# Fitting a helical minibinder to a DUF6916 domain

A phenylalanine sat on a strand of the target, surrounded by side chains from two of the binder's helices. That target was a DUF6916 domain-containing protein from Bacteroidota, and the binder was a 94-residue, three-helix miniprotein. The structures and binding effects here may be plausible, but all were computed and none measured.

Target sequence: MDIALLTLNDFDTLINNVFTIRISDEVQLEAELIELTKLNNYSPLERNPFSIVFRTEQKNEYYEQGIFIVVHPEKGDLQLFLSPLGFDDVGMKYEAVFS

Starting binder: SYEEILEKALEFLDFTAEFLKRVRKAVKKLKVKGLTPDELKIIKERARLIKMLAQDLVEVRNSGDKKLINKIIKELRKAIKKLRKYLKKVEKKQ

A model of the two together, with the target as the first chain:
């Protein structure tokens, strides 16, 4: 999958859907796509940057920043740099930022 | 070689991840000491640029394009340095 071709529109109809995040060959998590944010102010020569936020049901443990595979139902396996943002009432939130 | 530039990219991604871990820990400490909303906004925005450049590096690391990979690493290094300096500035105000 060519991740450089992803846009916000590839995710906007999937808000609140559950994605699989593959941490390793043996470990995976389910995460709900809970937020999409348009990050404007770039020149017309660049793709509009955006961020997406996934939320797991992890209550105590979480994974540090890293490259994980997020399984998109139409686009397949996406290698994303995910960063933990913090827990809410449900679990740990992770952010991916695209340019 | 392609293998050498790929290894450089992977090493810098690890470095970037460790730096972001340190930023998150520093913000936790600063919040206890009175980090302002404006200061937090700046830190979050600069960290977001670093996350964006890291994702760019993930996307191109297997391309074999040494010039592009090195350019992104240079921008990453610059963004990391700028945020590290800002965190020191905020810490001194405490």
């Amino acid at each position: 999958m060519d991740i450089a071709l992803l846009t916000l529109n590839d995710f906007d109809t999937l808000i609140n859907n559950v994605f699989t995040i593959r941490i390793s060959d043996e470990v995976q998590l389910e995460a709900e796509l809970i937020e999409l944010t348009k990050l404007n102010n770039y020149s017309p020569l660049e793709r509009n940057p955006f961020s997406i936020v996934f939320r797991t049901e992890q209550k105590n443990e979480y994974y540090e920043q890293g490259i994980f595979i997020v399984v998109h139902p139409e686009k397949g396996d996406l290698q994303l740099f995910l960063s933990p943002l913090g827990f809410d009432d449900v679990g740990m939130k992770y952010e991916a930022v695209f340019s | 070689s392609y293998e050498e530039i790929l290894e450089k990219a992977l090493e810098f991604l690890d470095f970037t991840a460790e730096f972001l871990k340190r930023v998150r820990k520093a913000v936790k400490k600063l919040k206890v000491k009175g980090l302002t909303p404006d200061e937090l906004k700046i830190i979050k925005e600069r960290a977001r640029l670093i996350k964006m450049l890291a994702q760019d590096l993930v996307e191109v690391r297997n391309s074999g394009d040494k010039k592009l990979i090195n350019k992104i690493i240079k921008e990453l290094r610059k963004a990391i340095k700028k945020l590290r300096k800002y965190l020191k500035k905020v810490e001194k105000k405490q």

The phenylalanine was target F81, flanked by binder L13, A17 and L20 from helix 1 and A54 from helix 2. Every mutation was made in the binder, starting from the running best, which stayed in place unless a variant beat it.

## 1. K21V/R61Y

K21V/R61Y left predicted affinity about level. Valine in helix 1 still rested against target E64, and tyrosine in helix 2 kept arginine's hydrogen bond to target Q79. Apparently these contacts did not need a positive charge.

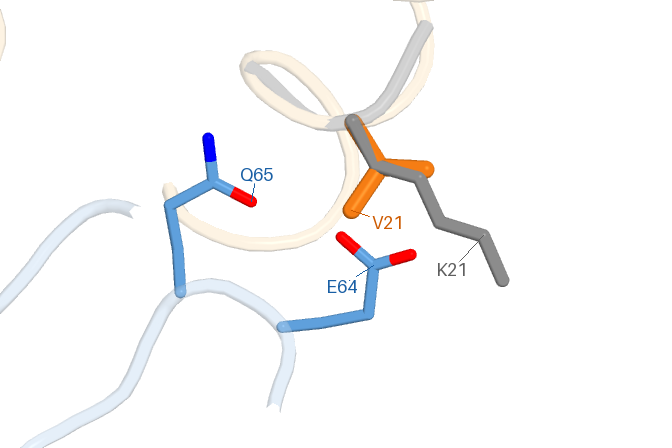
K21V beside target E64 and Q65, with the old side chain gray, the new one orange and target residues blue. Here and below, any dashes link polar atoms that lie close in one sampled model; the description keeps to bonds found in a majority of the models.

## 2. T36K/R48H

With T36K/R48H, predicted affinity hardly moved. Loop position 36 had no lasting target contact either way. In helix 2, histidine stayed against target L39, lost target V97 and replaced the salt bridge to target E95 with a hydrogen bond, perhaps an adequate substitute.

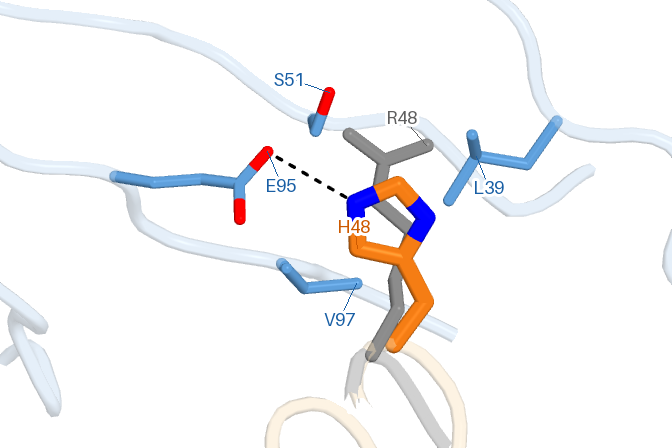
R48H with target L39, S51, E95 and V97.

## 3. V58Q

V58Q made predicted affinity far lower. The helix 2 valine had nestled against target I67 and Q79. Glutamine kept those neighbours and added hydrogen bonds to the side chain and backbone of Q79. These probably could not repay the cost of fitting a longer, polar group there.

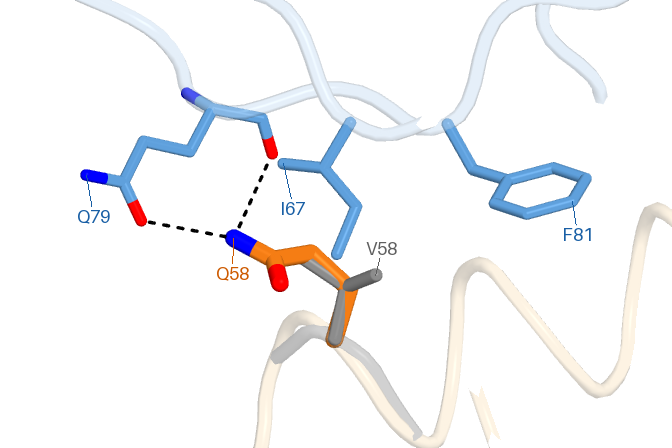
V58Q with target I67, Q79 and F81.

## 4. V58M

Predicted affinity was also far lower for V58M. Methionine retained valine's partners and reached target L80 as well. Since it is hydrophobic, polarity alone could not explain both losses; the space more likely suited a short side chain.

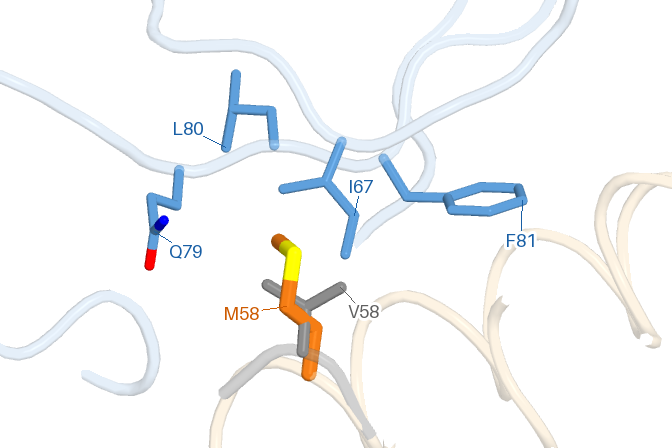
V58M among target I67, Q79, L80 and F81.

## 5. T16V/V58L

T16V/V58L gave lower predicted affinity. Position 16 in helix 1 only grazed target F81, before and after. Leucine, like methionine, extended to target L80, while binder A17 stopped resting on target Q65. Crowding at 58 would fit, though the paired mutations could not be separated.

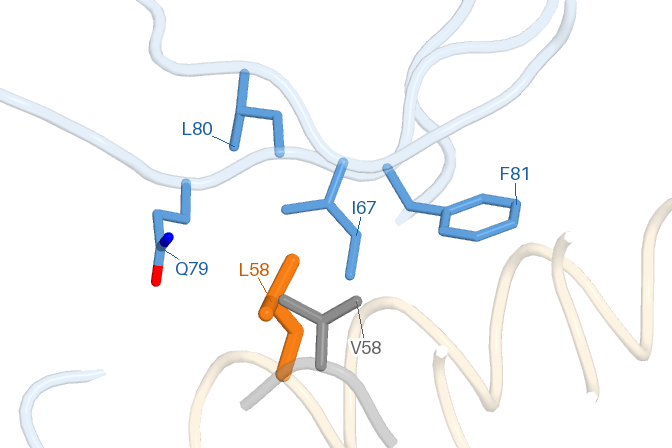
V58L among target I67, Q79, L80 and F81.

## 6. T16W/L20I

For T16W/L20I, predicted affinity was far lower, and the complex could not be modelled reliably. T16 had skimmed target F81, while L20 had lain against target Q65 and F81. Tryptophan's bulk was a plausible problem, but there were no trustworthy new contacts to inspect.

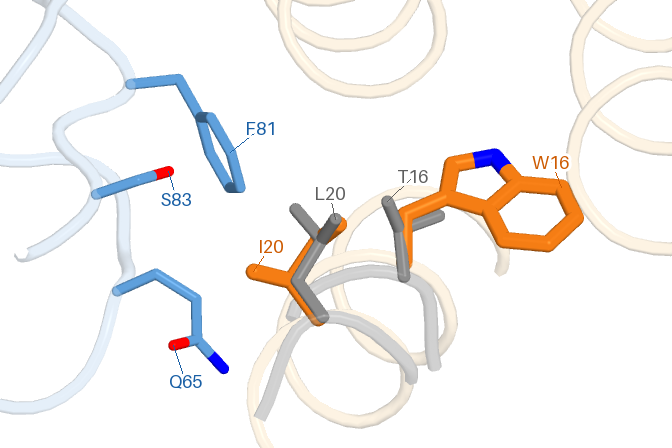
T16W and L20I near target Q65, F81 and S83.

## 7. L20A

L20A alone sent predicted affinity far lower. Alanine still touched target Q65 and gained a backbone hydrogen bond with it, but no longer reached target F81. Binder A17 also lost its packing with Q65. Leucine's hydrophobic cover over the aromatic ring appeared to matter.

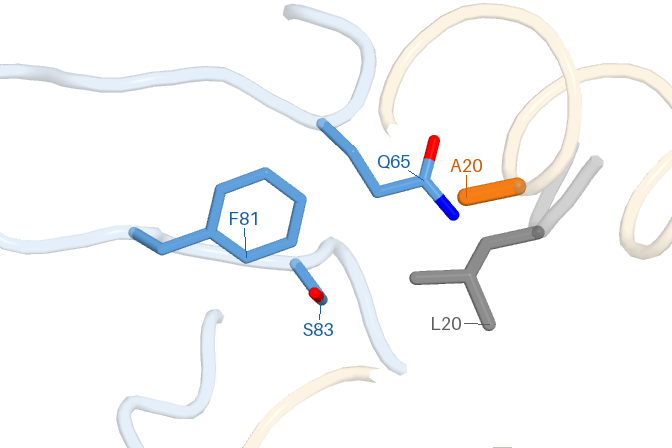
L20A with target Q65, F81 and S83.

## 8. A17F

A17F had far lower predicted affinity. Phenylalanine preserved alanine's backbone hydrogen bond to target Q65 and its packing with Q65 and F81, and spread onto target G66 and I67. More contact did not help, perhaps because helix 1 lay too close to accommodate a ring.

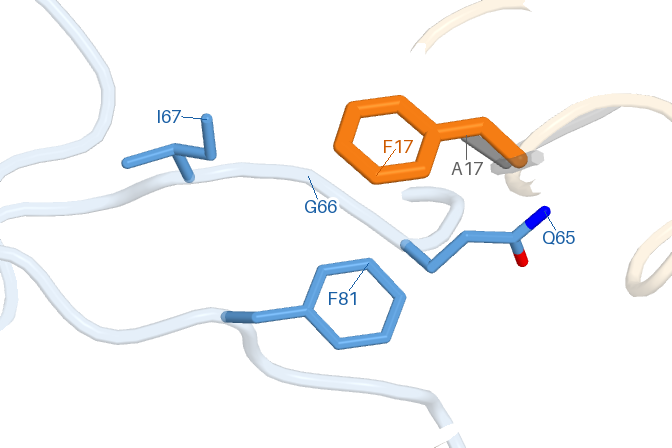
A17F with target Q65, G66, I67 and F81.

## 9. L20Y

Predicted affinity came out lower with L20Y. Tyrosine kept target Q65 but exchanged target F81 for S83, which also gained a hydrogen bond with binder K51. Like alanine, it left F81 behind, suggesting that the right shape counted for more than bulk.

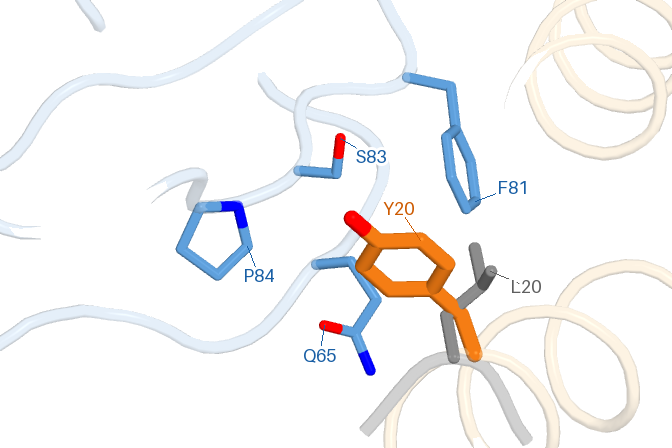
L20Y with target Q65, F81, S83 and P84.

## 10. V32A/Q55N

V32A/Q55N yielded higher predicted affinity and became the running best. Position 32 in helix 1 had no persistent target contact in either form. In helix 2, glutamine had hydrogen-bonded to the backbone of target Q79 and F81. The shorter asparagine instead bridged the backbone of target F81 and V97, resting against both and against target F98.

Next door, binder D56 gained packing and a backbone hydrogen bond with target S99. A shorter amide may have seated the helix better, although V32A could also have contributed.

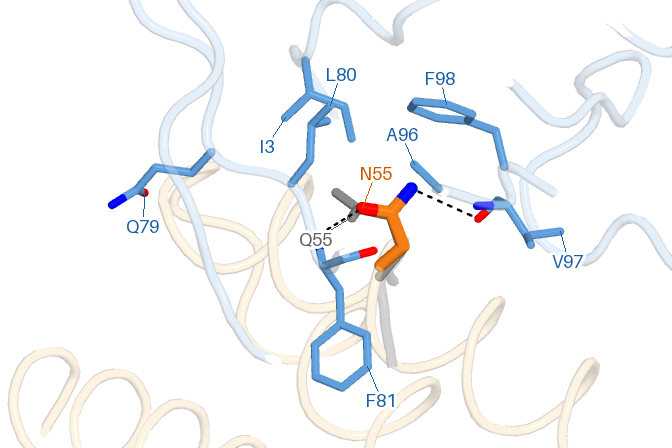
Q55N with target Q79, L80, F81, V97 and F98.

## 11. K21N/D65Y

On this new background, K21N/D65Y led to lower predicted affinity. Asparagine stayed by target E64 and hydrogen-bonded to target Q65, while binder R24 switched its hydrogen bond from Q65 to target Y62. The loop tyrosine reached target M1, D2 and I3, where aspartate had made no stable contact. These contacts did not clearly explain the decline.

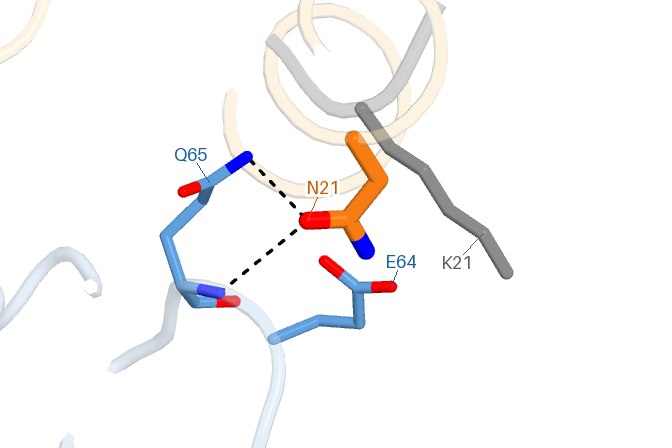
K21N beside target E64 and Q65.

## 12. L13M/K51E

L13M/K51E drove predicted affinity far lower. Methionine met target I67 just as leucine now did. In helix 2, K51 had leaned on target S83; glutamate hydrogen-bonded to it but brought a negative charge near target E95. Repulsion was the likely cost, though it was not isolated, and binder A17 also lost its backbone bond to target Q65.

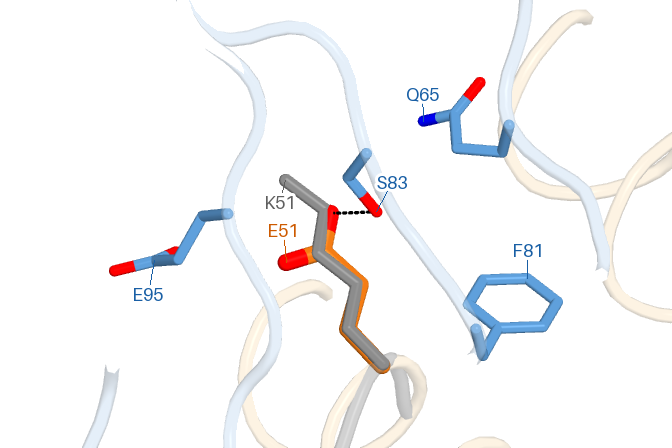
K51E with target Q65, F81, S83 and E95.

## 13. E59Y/E75A

Predicted affinity was essentially unchanged by E59Y/E75A. Helix 2's E59 had contacted target L5 and L6 and formed a salt bridge with target R47; tyrosine lay against target I3 instead. Alanine in helix 3 gave up a hydrogen bond to target Y42. A new salt bridge between binder K51 and target E95 may have offset the losses.

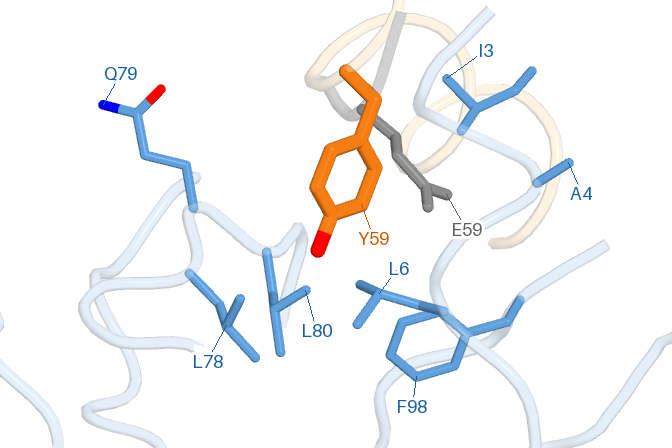
E59Y with target I3, A4, L6, L80 and F98.

## 14. L20I

L20I by itself made little difference to predicted affinity. Unlike alanine and tyrosine, isoleucine retained both target Q65 and F81. That pointed to tryptophan as the trouble in T16W/L20I, albeit on an earlier background.

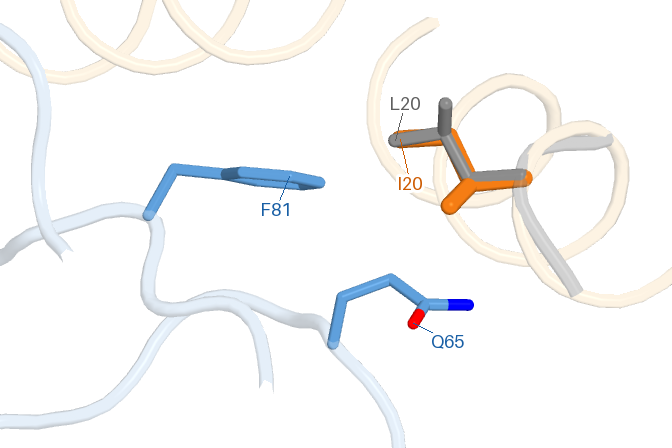
L20I against target Q65 and F81.

## 15. K21L/D56Q

With K21L/D56Q, predicted affinity was far lower. Leucine merely brushed target E64 and Q65. In helix 2, glutamine kept target L45 and S99 and added a hydrogen bond to target S43, but lost aspartate's salt bridge to target R47 and its bond to the S99 backbone. Binder E59 and V60 shed contacts too. Given the earlier tolerance of valine at 21, the missing aspartate was the likelier cause.

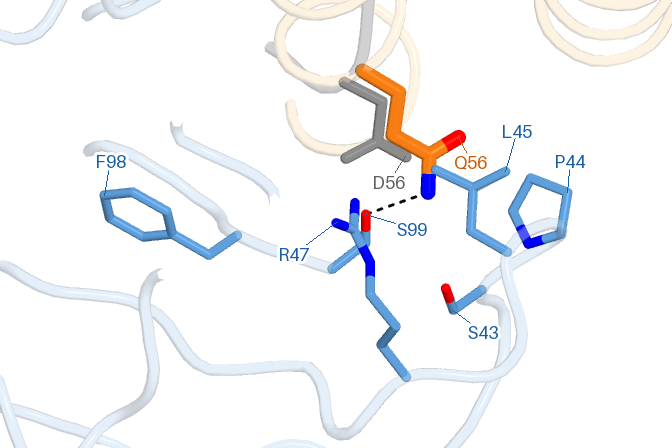
D56Q with target S43, L45, R47 and S99.

## 16. A54G/E75Q

A54G/E75Q produced far lower predicted affinity. Glycine removed the methyl group lying on target F81, while glutamine lost the hydrogen bond to target Y42 and scarcely reached target P44. Because that bond had been lost before without a net penalty, suspicion fell on glycine, which also tends to destabilize helices.

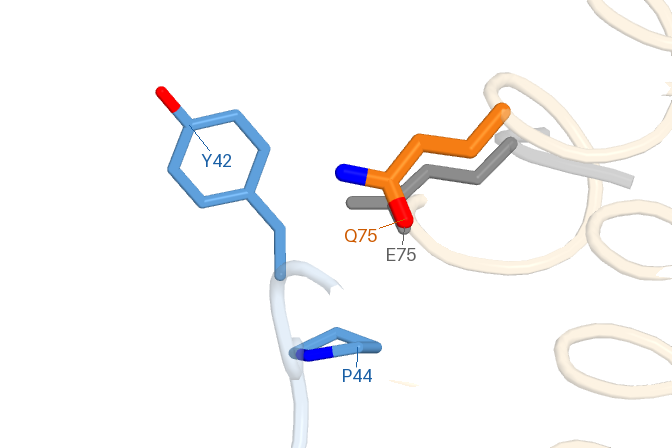
E75Q near target Y42 and P44.

## 17. M52A

Higher predicted affinity followed M52A, which became the running best. The helix 2 methionine had touched target V97 and S99. Alanine kept only V97, while binder I72 in helix 3 gained contact with target L45. Trimming the side chain may have let the binder settle closer to that loop.

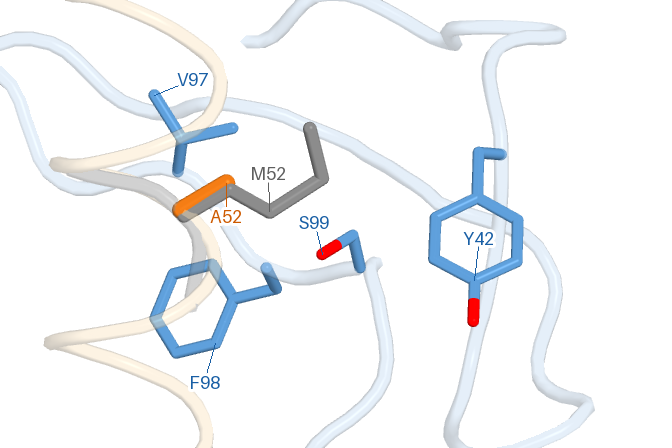
M52A with target Y42, V97, F98 and S99.

## What this target wants from a binder

The best design overall carried V32A/M52A/Q55N. Its predicted affinity was far higher than at the start, and its interface was modelled with confidence.

Final binder: SYEEILEKALEFLDFTAEFLKRVRKAVKKLKAKGLTPDELKIIKERARLIKALANDLVEVRNSGDKKLINKIIKELRKAIKKLRKYLKKVEKKQ

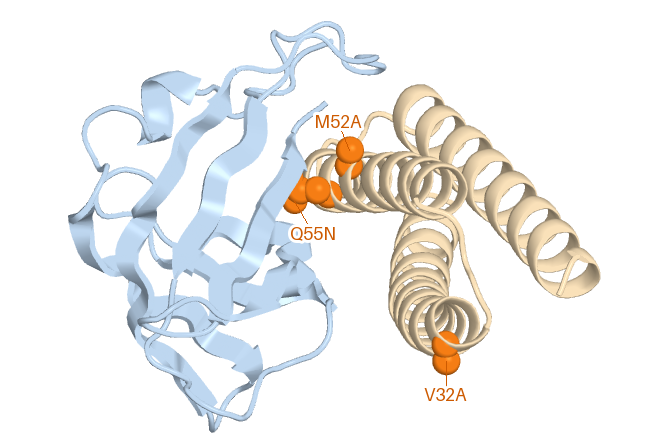
The final complex, with the target pale blue, the binder pale orange and side chains that differ from the start as orange spheres.

The predictions favored a close hydrophobic fit around target F81 and I67: leucine or isoleucine at binder position 20, alanine at 17 and probably 54, and valine at 58. Near target V97, they favored alanine at binder 52 and, from a paired change, asparagine at 55 to bond with the target's backbone. Charge also seemed to count, with binder D56 facing target R47 and binder K51 near target E95. Binder positions 21, 48, 59, 61 and 75 tolerated some substitutions.

The changes to avoid, according to the predictions, were large rings at binder 17 and probably 16, alanine or tyrosine at 20, and longer side chains at 58. Glutamate at 51, glycine at 54 and a neutral residue at 56 were suspect too. Extra contacts alone were a poor guide, and both gains in predicted affinity came with smaller side chains.